# Substitution trials on a nanobody against receptor-type tyrosine-protein phosphatase C

The target is a fibronectin type-III domain of rat receptor-type tyrosine-protein phosphatase C.

Target sequence: PEMLPHVQCKNSTNSTTLVSWAEPASKHHGYILCYKKTPSEKCENLANDVNSFEVKNLRPYTEYTVSLFAYVIGRVQRNGPAKDCNFRTKAA

Starting nanobody, numbered sequentially along the chain: QLQLVESGGGLVQAGGSLRLSCTASGSTDNMGWFRQGPGKEREFVAVILAVDGRTYYVDSVKGRFTISRDNAKNTLYLQMNSLKSEDTAVYYCAAGKLTYRLFTYWGKGTRVTVSS

Co-folded model of the target and the binder:
């Protein structure tokens, strides 16, 4: 699948952020959203009919990188290119 | 190490039915069936995604095959109805525990032969 358009990390609080994106034109079966503060990384598998996801339980005043891509299943799983957005949670 | 064991393959006449089973040695998130026909590349047949139990089928089997799972038994099923000669393949169970790589464990396969 293509790189997702308009990926944004917005409305961050001290423990959450809202990730949003536009639906890709190409066929896809779902999305993978990963967020990391080195060295930890956590990923979520999202249904193909959503265009936003609230990441919760984040540490305050902490910089994170979100990577998001669509995938399709054929001969193998094929992932589109990841699109990143960065944010820092607010202080507690 | 997760192990996947398929069963239920065999020889069946066109128009017939078979039910495949796959027992996992432990819990899994995503599961699916793939197949490889003679002289062909492996293709997905049907998958169940952990995110909401959503299922997807390759178009050629839609309406004829049904994927299901029993999480208490760690078992995946494929009910195959109205079988056609082009369904002849080795059928592989696949499963994963990782969110970003849906299928990392593979069974040895069970052969299905559909005769006309």
């Amino acid at each position: 699948p293509e790189m997702l358009p308009h990926v944004q990390c917005k409305n961050s609080t001290n423990s959450t952020t809202l990730v949003s994106w536009a639906e890709p034109a190409s066929k896809h079966h779902g999305y993978i959203l990963c967020y990391k503060k080195t060295p930890s990384e956590k990923c979520e598998n999202l249904a193909n009919d959503v265009n936003s996801f609230e990441v919760k339980n984040l540490r305050p005043y902490t910089e994170y990188t979100v990577s998001l891509f669509a995938y399709v299943i054929g001969r193998v799983q094929r992932n589109g290119p990841a699109k990143d957005c960065n944010f820092r949670t607010k202080a507690a | 190490q997760l192990q996947l064991v398929e069963s239920g393959g065999g020889l069946v006449q066109a128009g017939g039915s078979l039910r495949l089973s796959c027992t996992a040695s432990g819990s899994t998130d995503n599961m699916g069936w793939f197949r490889q026909g003679p002289g062909k590349e492996r293709e997905f047949v049907a998958v169940i995604l952990a995110v909401d139990g959503r299922t997807y089928y390759v178009d050629s089997v839609k309406g004829r095959f049904t994927i299901s799972r029993d999480n208490a038994k760690n078992t995946l099923y494929l009910q195959m109805n109205s079988l056609k000669s082009e369904d002849t393949a080795v059928y592989y169970c696949a499963a994963g525990k990782l969110t970003y790589r849906l299928f990392t464990y593979w069974g040895k396969g069970t052969r299905v032969t559909v005769s006309s």

All structures here, and all gains, losses and ties in binding, are computed rather than measured.

## Trial 1: R54K+Y100D

R54K+Y100D is predicted to underperform the starting nanobody, the initial working design. Binder R54 has a hydrogen bond to target N48 and a salt bridge to target D49, while binder Y100 rests on target C43. The variant cannot be placed reliably, so neither substitution can be singled out.

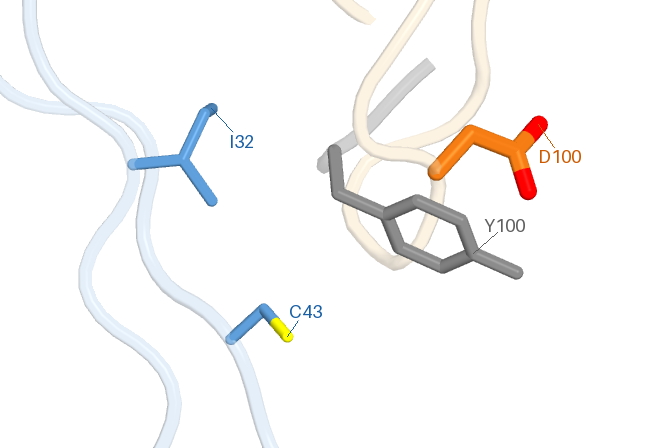
Y100D beside target I32 and C43, with the old side chain gray, the new one orange and target residues blue. The close-ups each come from a single predicted structure, whose polar contacts are dashed; some don't hold up in repeat predictions, and the text doesn't count them.

## Trial 2: R101G+L102D

With R101G+L102D, the binder is expected to bind far less tightly. Binder R101 only grazes target Q77, but binder L102 sits against target Y71, I73 and Q77. A carboxylate probably suits that largely hydrophobic patch poorly, though glycine could also loosen the loop, and there is no dependable pose to inspect.

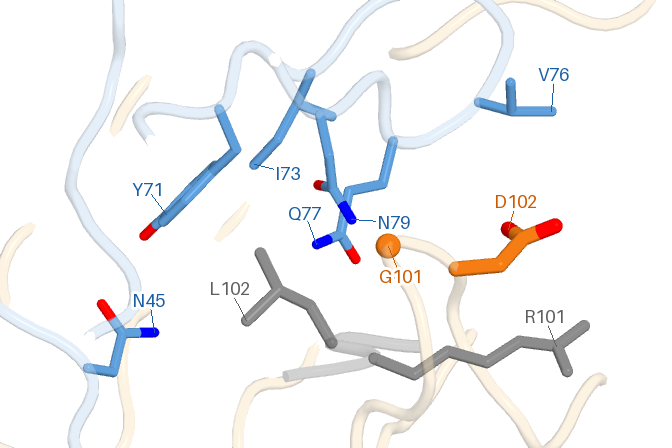
R101G+L102D overlaid on the working design's pose, near target Y71, I73 and Q77.

## Trial 3: Y100E+R101N

The takeaway for Y100E+R101N is that predicted binding deteriorates sharply. The binder gives up the ring lying on target C43 and a positive charge near target Q77, and no convincing complex emerges. A more negative loop may be unwelcome beside target E41 and E44.

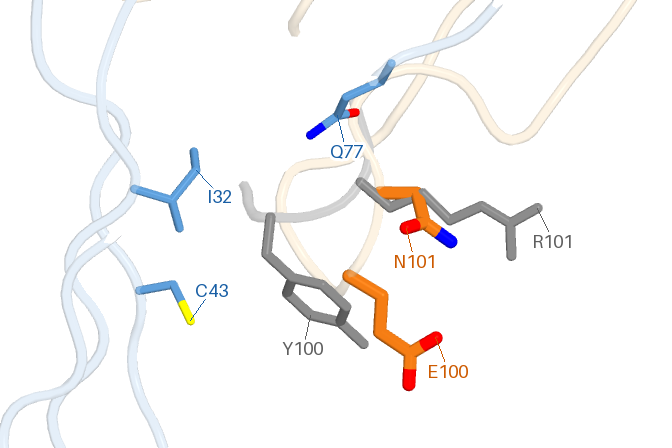
Y100E+R101N overlaid on the working design's pose, near target I32, C43 and Q77.

## Trial 4: Y56M+F103V

For Y56M+F103V, computed affinity falls steeply. Binder Y56 lies against target H29 and hydrogen-bonds to its backbone and to target N48, while binder F103 contacts target I73. Methionine lacks the hydroxyl and valine has less reach, but the variant's placement is too uncertain to show which matters.

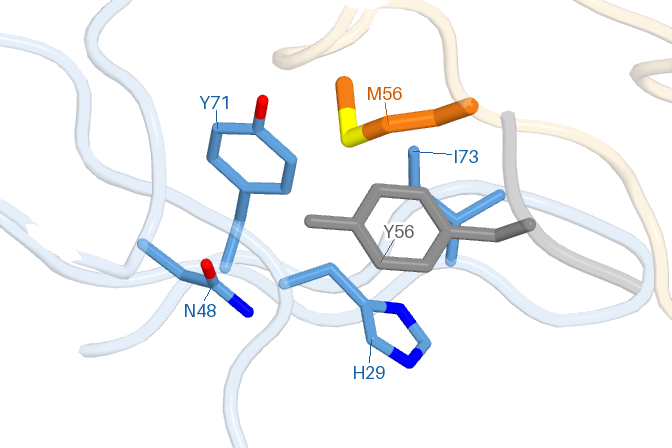
Y56M with target H29, N48, Y71 and I73.

## Trial 5: T99S+Y100P

Judged against the working design, T99S+Y100P confers about the same predicted binding and is not kept. Binder T99 rests along target C43, E44 and N45, whereas serine only brushes target I32 and N45. Proline retains the contact with target C43 and the backbone hydrogen bond to target Q77, suggesting that the tyrosine ring is dispensable. New contacts from binder N30, V51 and L98 may offset what is lost.

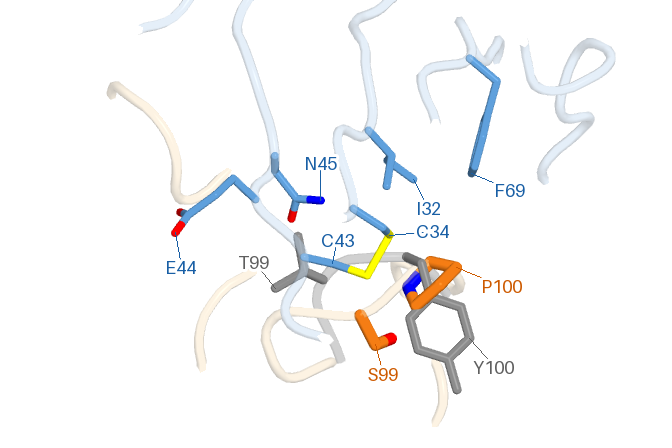
T99S+Y100P with target I32, C43, E44 and N45.

## Trial 6: T99S+R101K

T99S+R101K is predicted to outperform the working design and is carried forward. Binder S99 trades threonine's packing for a backbone hydrogen bond to target N45, while K101, like the arginine before it, only skims target Q77. Binder V51 loses contact with target N45 and L46. The new bond may help, but neither substitution is tested alone.

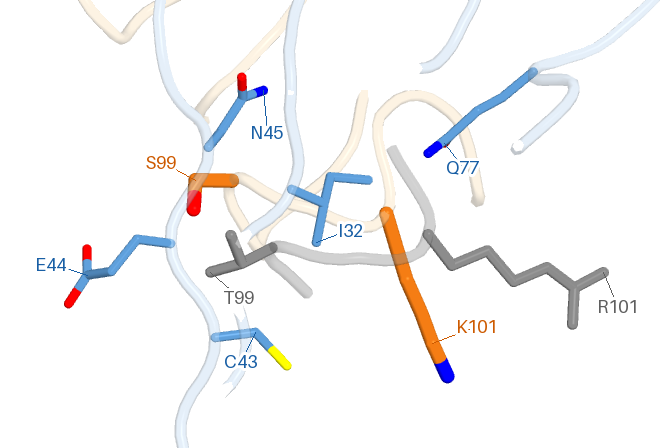
T99S+R101K with target C43, E44, N45 and Q77.

## Trial 7: Y100R

With Y100R, the binder is expected to bind more tightly, and it becomes the working design. Tyrosine lies on target I32 and C43; arginine instead runs along target C34 and F69 and forms a salt bridge with target E41, keeping the backbone bond to target Q77. A long aliphatic stem with a positive tip appears to suit this hydrophobic surface edged by an acid. The gain comes despite losses elsewhere, including the bond from binder S99 to target N45.

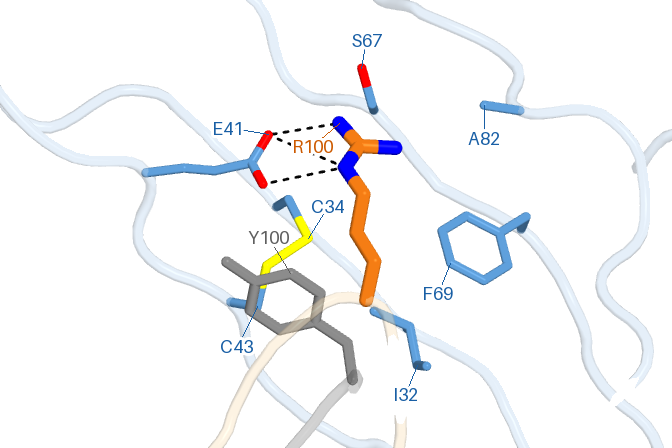
Y100R near target C34, E41 and F69, with the earlier binder overlaid on the new pose.

## Trial 8: Y56N+S99R

For Y56N+S99R, the takeaway is that modelled binding deteriorates greatly. Binder N56 hydrogen-bonds to the backbone of target H29 but no longer packs against that residue. Binder R99, like serine, makes only glancing contact, and binder R54 loses its bond to target N48. The lost packing is a plausible cost, though the bulky arginine may contribute.

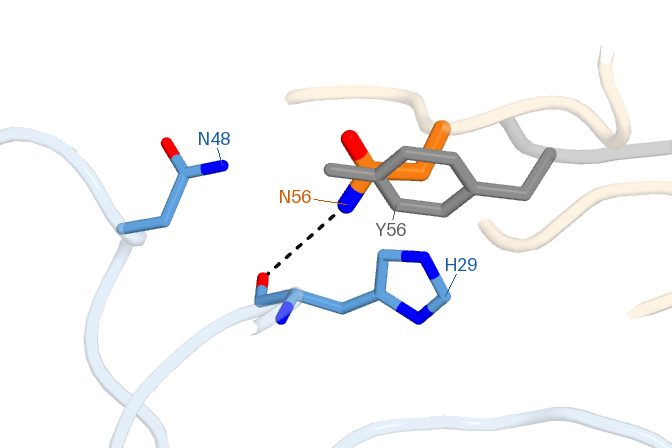
Y56N with target H29 and N48.

## Trial 9: R100G+L102A

For R100G+L102A, predicted affinity falls far below that of the working design. Glycine removes the side chain that reaches target C34, E41 and F69, and alanine truncates the one that meets target Y71, I73 and Q77. No reliable pose remains, consistent with removing two anchors at once.

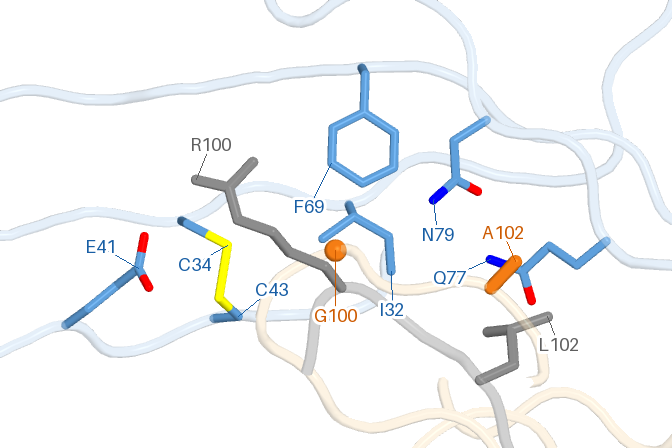
R100G+L102A with target C34, E41, F69 and Q77.

## Trial 10: F103W

Against the working design, F103W confers much weaker predicted binding. Both rings merely graze target Q77, so direct contacts do not explain the drop. Binder L98 shifts from target N45 to C43 and E44, and binder F44 and V51 lose packing against target G74 and A47, respectively. The larger ring may disturb how the binder sits.

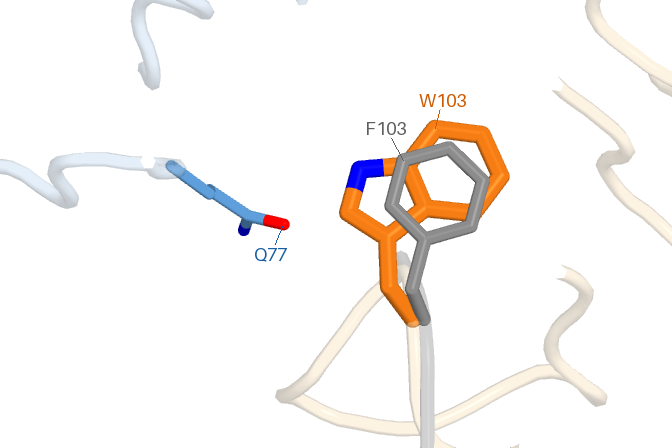
F103W beside target Q77.

## Trial 11: D52V+Y56L

D52V+Y56L is predicted to outperform the working design and replaces it. Binder D52 scarcely reaches target A47, and valine has no lasting contact. Binder L56 preserves the packing on target H29. Nearby, binder R54 gains hydrogen bonds to the backbones of target H29 and L46, while binder F44 regains a backbone bond to target G74. The benefit may therefore be indirect, and it could come from either substitution.

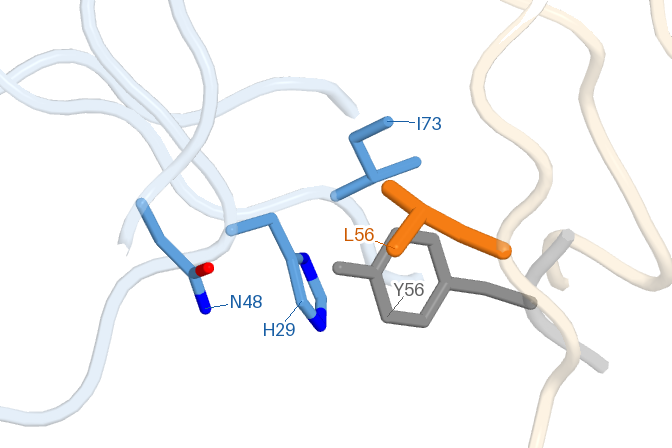
Y56L with target H29, N48 and I73.

## Trial 12: L49G

With L49G, the binder is expected to bind much less tightly. Leucine rests on target N45, whereas glycine makes no persistent contact. Binder R54 also loses its bonds to the backbones of target H29 and L46 and its packing on target A47. Leucine's bulk probably both fills the interface and supports the loop carrying R54.

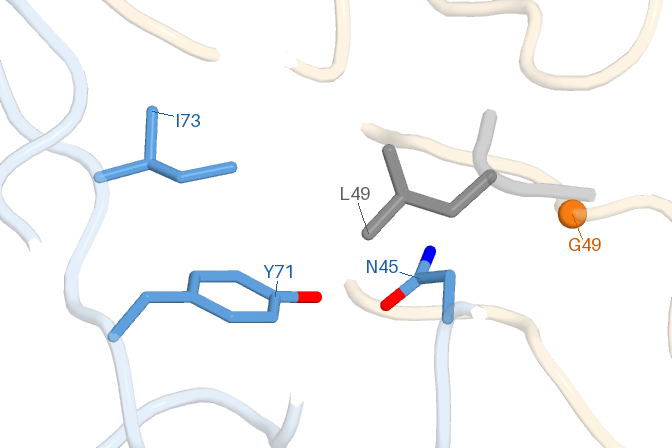
L49G with target N45, Y71 and I73.

## Trial 13: L98V+F103I

The upshot of L98V+F103I is that computed binding deteriorates. Binder V98 settles against target C43 and E44, where leucine makes little contact, and binder position 103 still only brushes target Q77. However, binder L102 loses target I73 and picks up N45. Giving up that hydrophobic partner may outweigh the added packing.

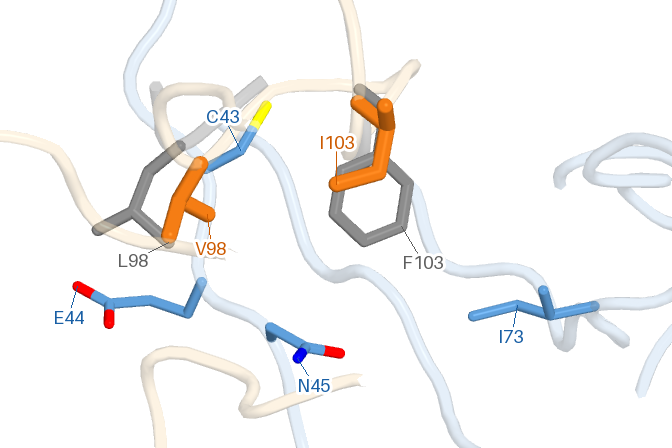
L98V+F103I with target C43, E44, N45 and I73.

## Trial 14: A50G+R100Y

For A50G+R100Y, predicted affinity falls sharply. Binder Y100 keeps the packing on target C34 and F69 and adds a backbone bond to target N79, but offers target E41 only a hydrogen bond. Losing the salt bridge is a likely cost. Glycine at binder position 50 also drops a faint contact with target N45 and may add flexibility.

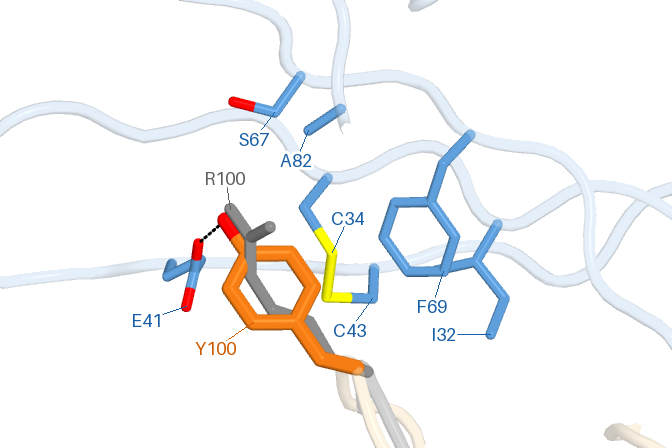
R100Y with target C34, E41 and F69.

## Trial 15: L49S+K101T

Judged against the working design, L49S+K101T confers diminished predicted binding. Serine hardly reaches target N45, where leucine packs, and binder position 101 stays marginal beside target Q77. Binder R54 loses its bond to the target L46 backbone, and binder L102 leaves target I73. As with L49G, a small side chain seems to give its neighbors too little support, though K101T may contribute.

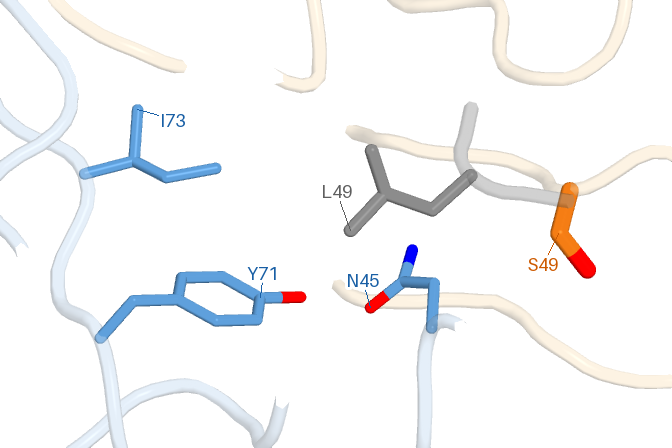
L49S with target N45, Y71 and I73.

## Trial 16: L102H+F103Y

L102H+F103Y is predicted to underperform the working design by a wide margin. Binder H102 retains leucine's contacts with target I32, Y71 and Q77 but loses I73, and binder Y103 remains peripheral. Binder R54 exchanges its bonds to target L46 and Y71 for one to N48. A polar ring may fit the leucine's site poorly, although F103W shows that enlarging position 103 can itself be costly.

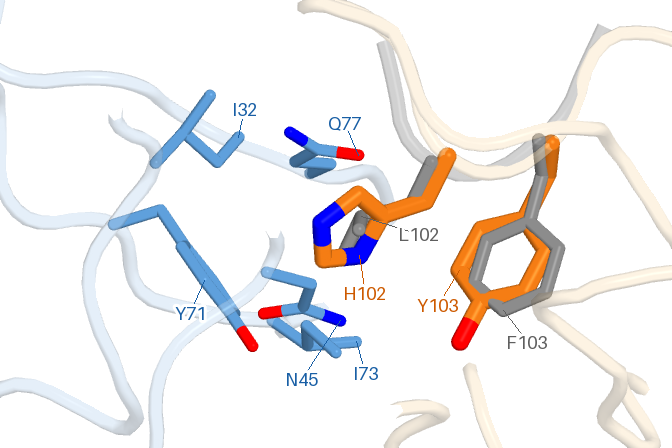
L102H+F103Y with target I32, Y71, I73 and Q77.

## Trial 17: A50I+L102W

With A50I+L102W, binding is expected to be far weaker. Binder W102 keeps leucine's packing partners and adds target N45, but its hydrogen bond to target Q77 no longer uses the binder backbone. Binder I50 lacks alanine's slight contact with target N45, and binder R54 loses its bonds to target L46 and Y71. Extra bulk at either site may displace these polar contacts.

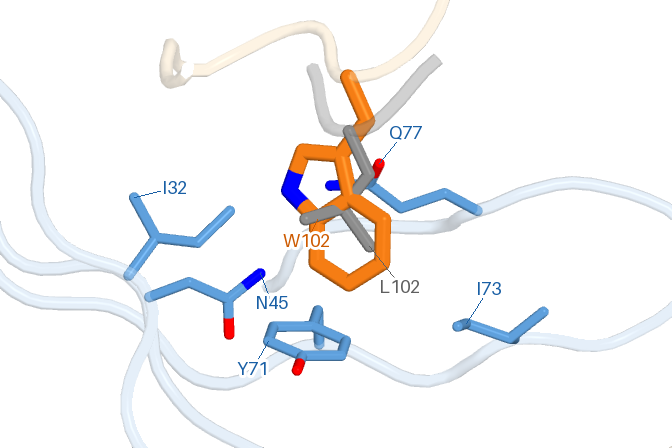
L102W with target I32, N45, Y71, I73 and Q77.

## Trial 18: N30Y

The takeaway for N30Y is that predicted binding deteriorates severely. Tyrosine presses against target N45, which asparagine only grazes, while binder R54 again loses its bonds to target L46 and Y71. The ring probably gains its contact at the expense of the surrounding fit.

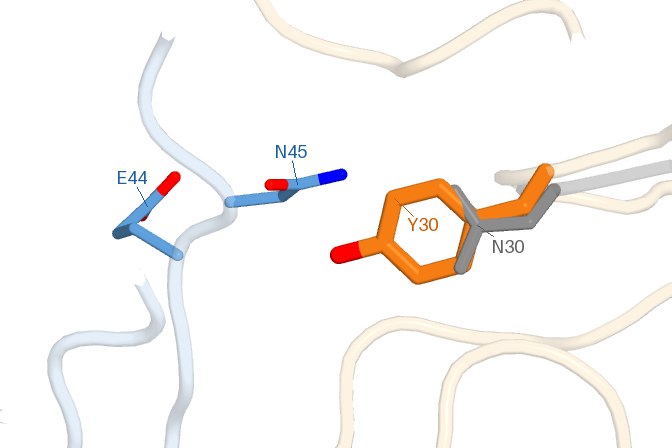
N30Y with target E44 and N45.

## Trial 19: R100Y+K101R

For R100Y+K101R, modelled affinity falls steeply. Binder Y100 lies against target C34, E41 and F69, but a hydrogen bond replaces the salt bridge to target E41. Binder position 101 stays positive and only skims target Q77. The parallel with trial 14 points to the lost charge pair, though both trials include a second substitution.

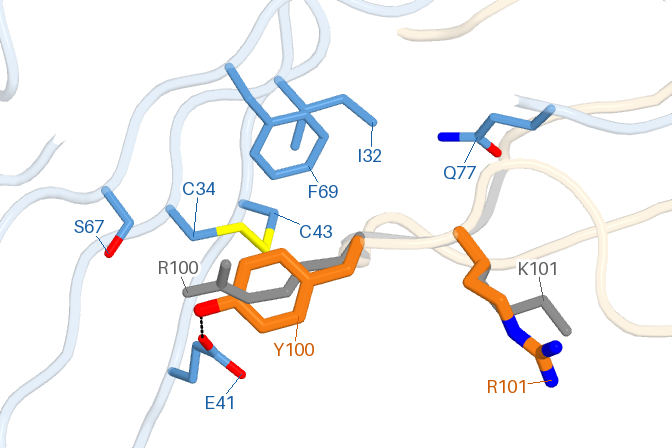
R100Y+K101R with target C34, E41, F69 and Q77.

## Final design: D52V+Y56L+T99S+Y100R+R101K

The best design is the working design from trial 11, which is predicted to bind far better than the starting nanobody and has a confidently modelled interface.

Final sequence: QLQLVESGGGLVQAGGSLRLSCTASGSTDNMGWFRQGPGKEREFVAVILAVVGRTLYVDSVKGRFTISRDNAKNTLYLQMNSLKSEDTAVYYCAAGKLSRKLFTYWGKGTRVTVSS

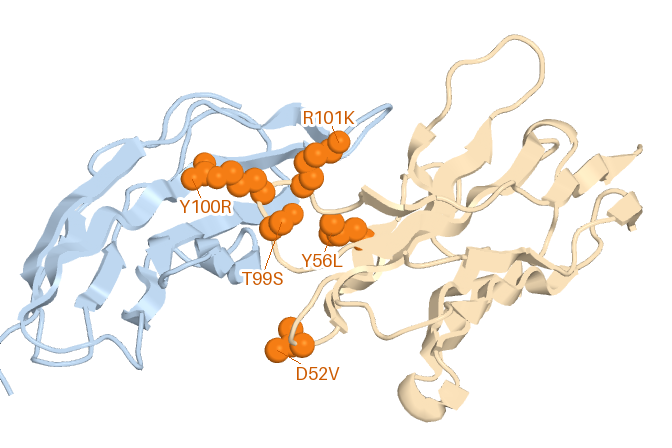
The final complex, with the target pale blue, the binder pale orange and side chains that differ from the start as orange spheres.

## What this target wants from a binder

The predictions favor two anchors in the binder's third antigen-binding loop. Position 100 does best with arginine, which lies along target C34 and F69 and pairs with target E41. Position 102 suits a medium-sized hydrophobic side chain, leucine, against target I32, Y71, I73 and Q77. Both anchors hydrogen-bond to target Q77 through their backbones.

Around them, the models favor leucine at binder position 49 against target N45, leucine at 56 against target H29, and binder R54 placed to bond with target Y71 and the backbones of target H29 and L46. Binder F34 and F44 cover target I73, and binder E41 pairs with target R75, although these positions are untested.

The predictions argue against shrinking binder position 49 or introducing a larger ring at 30 or 103. On the weaker evidence of paired substitutions, they also disfavor acids at 100 or 102, asparagine at 56, and small, polar or oversized replacements for L102. Added contact at one site is a poor guide when the anchors or the hydrogen bonds of binder R54 are disturbed.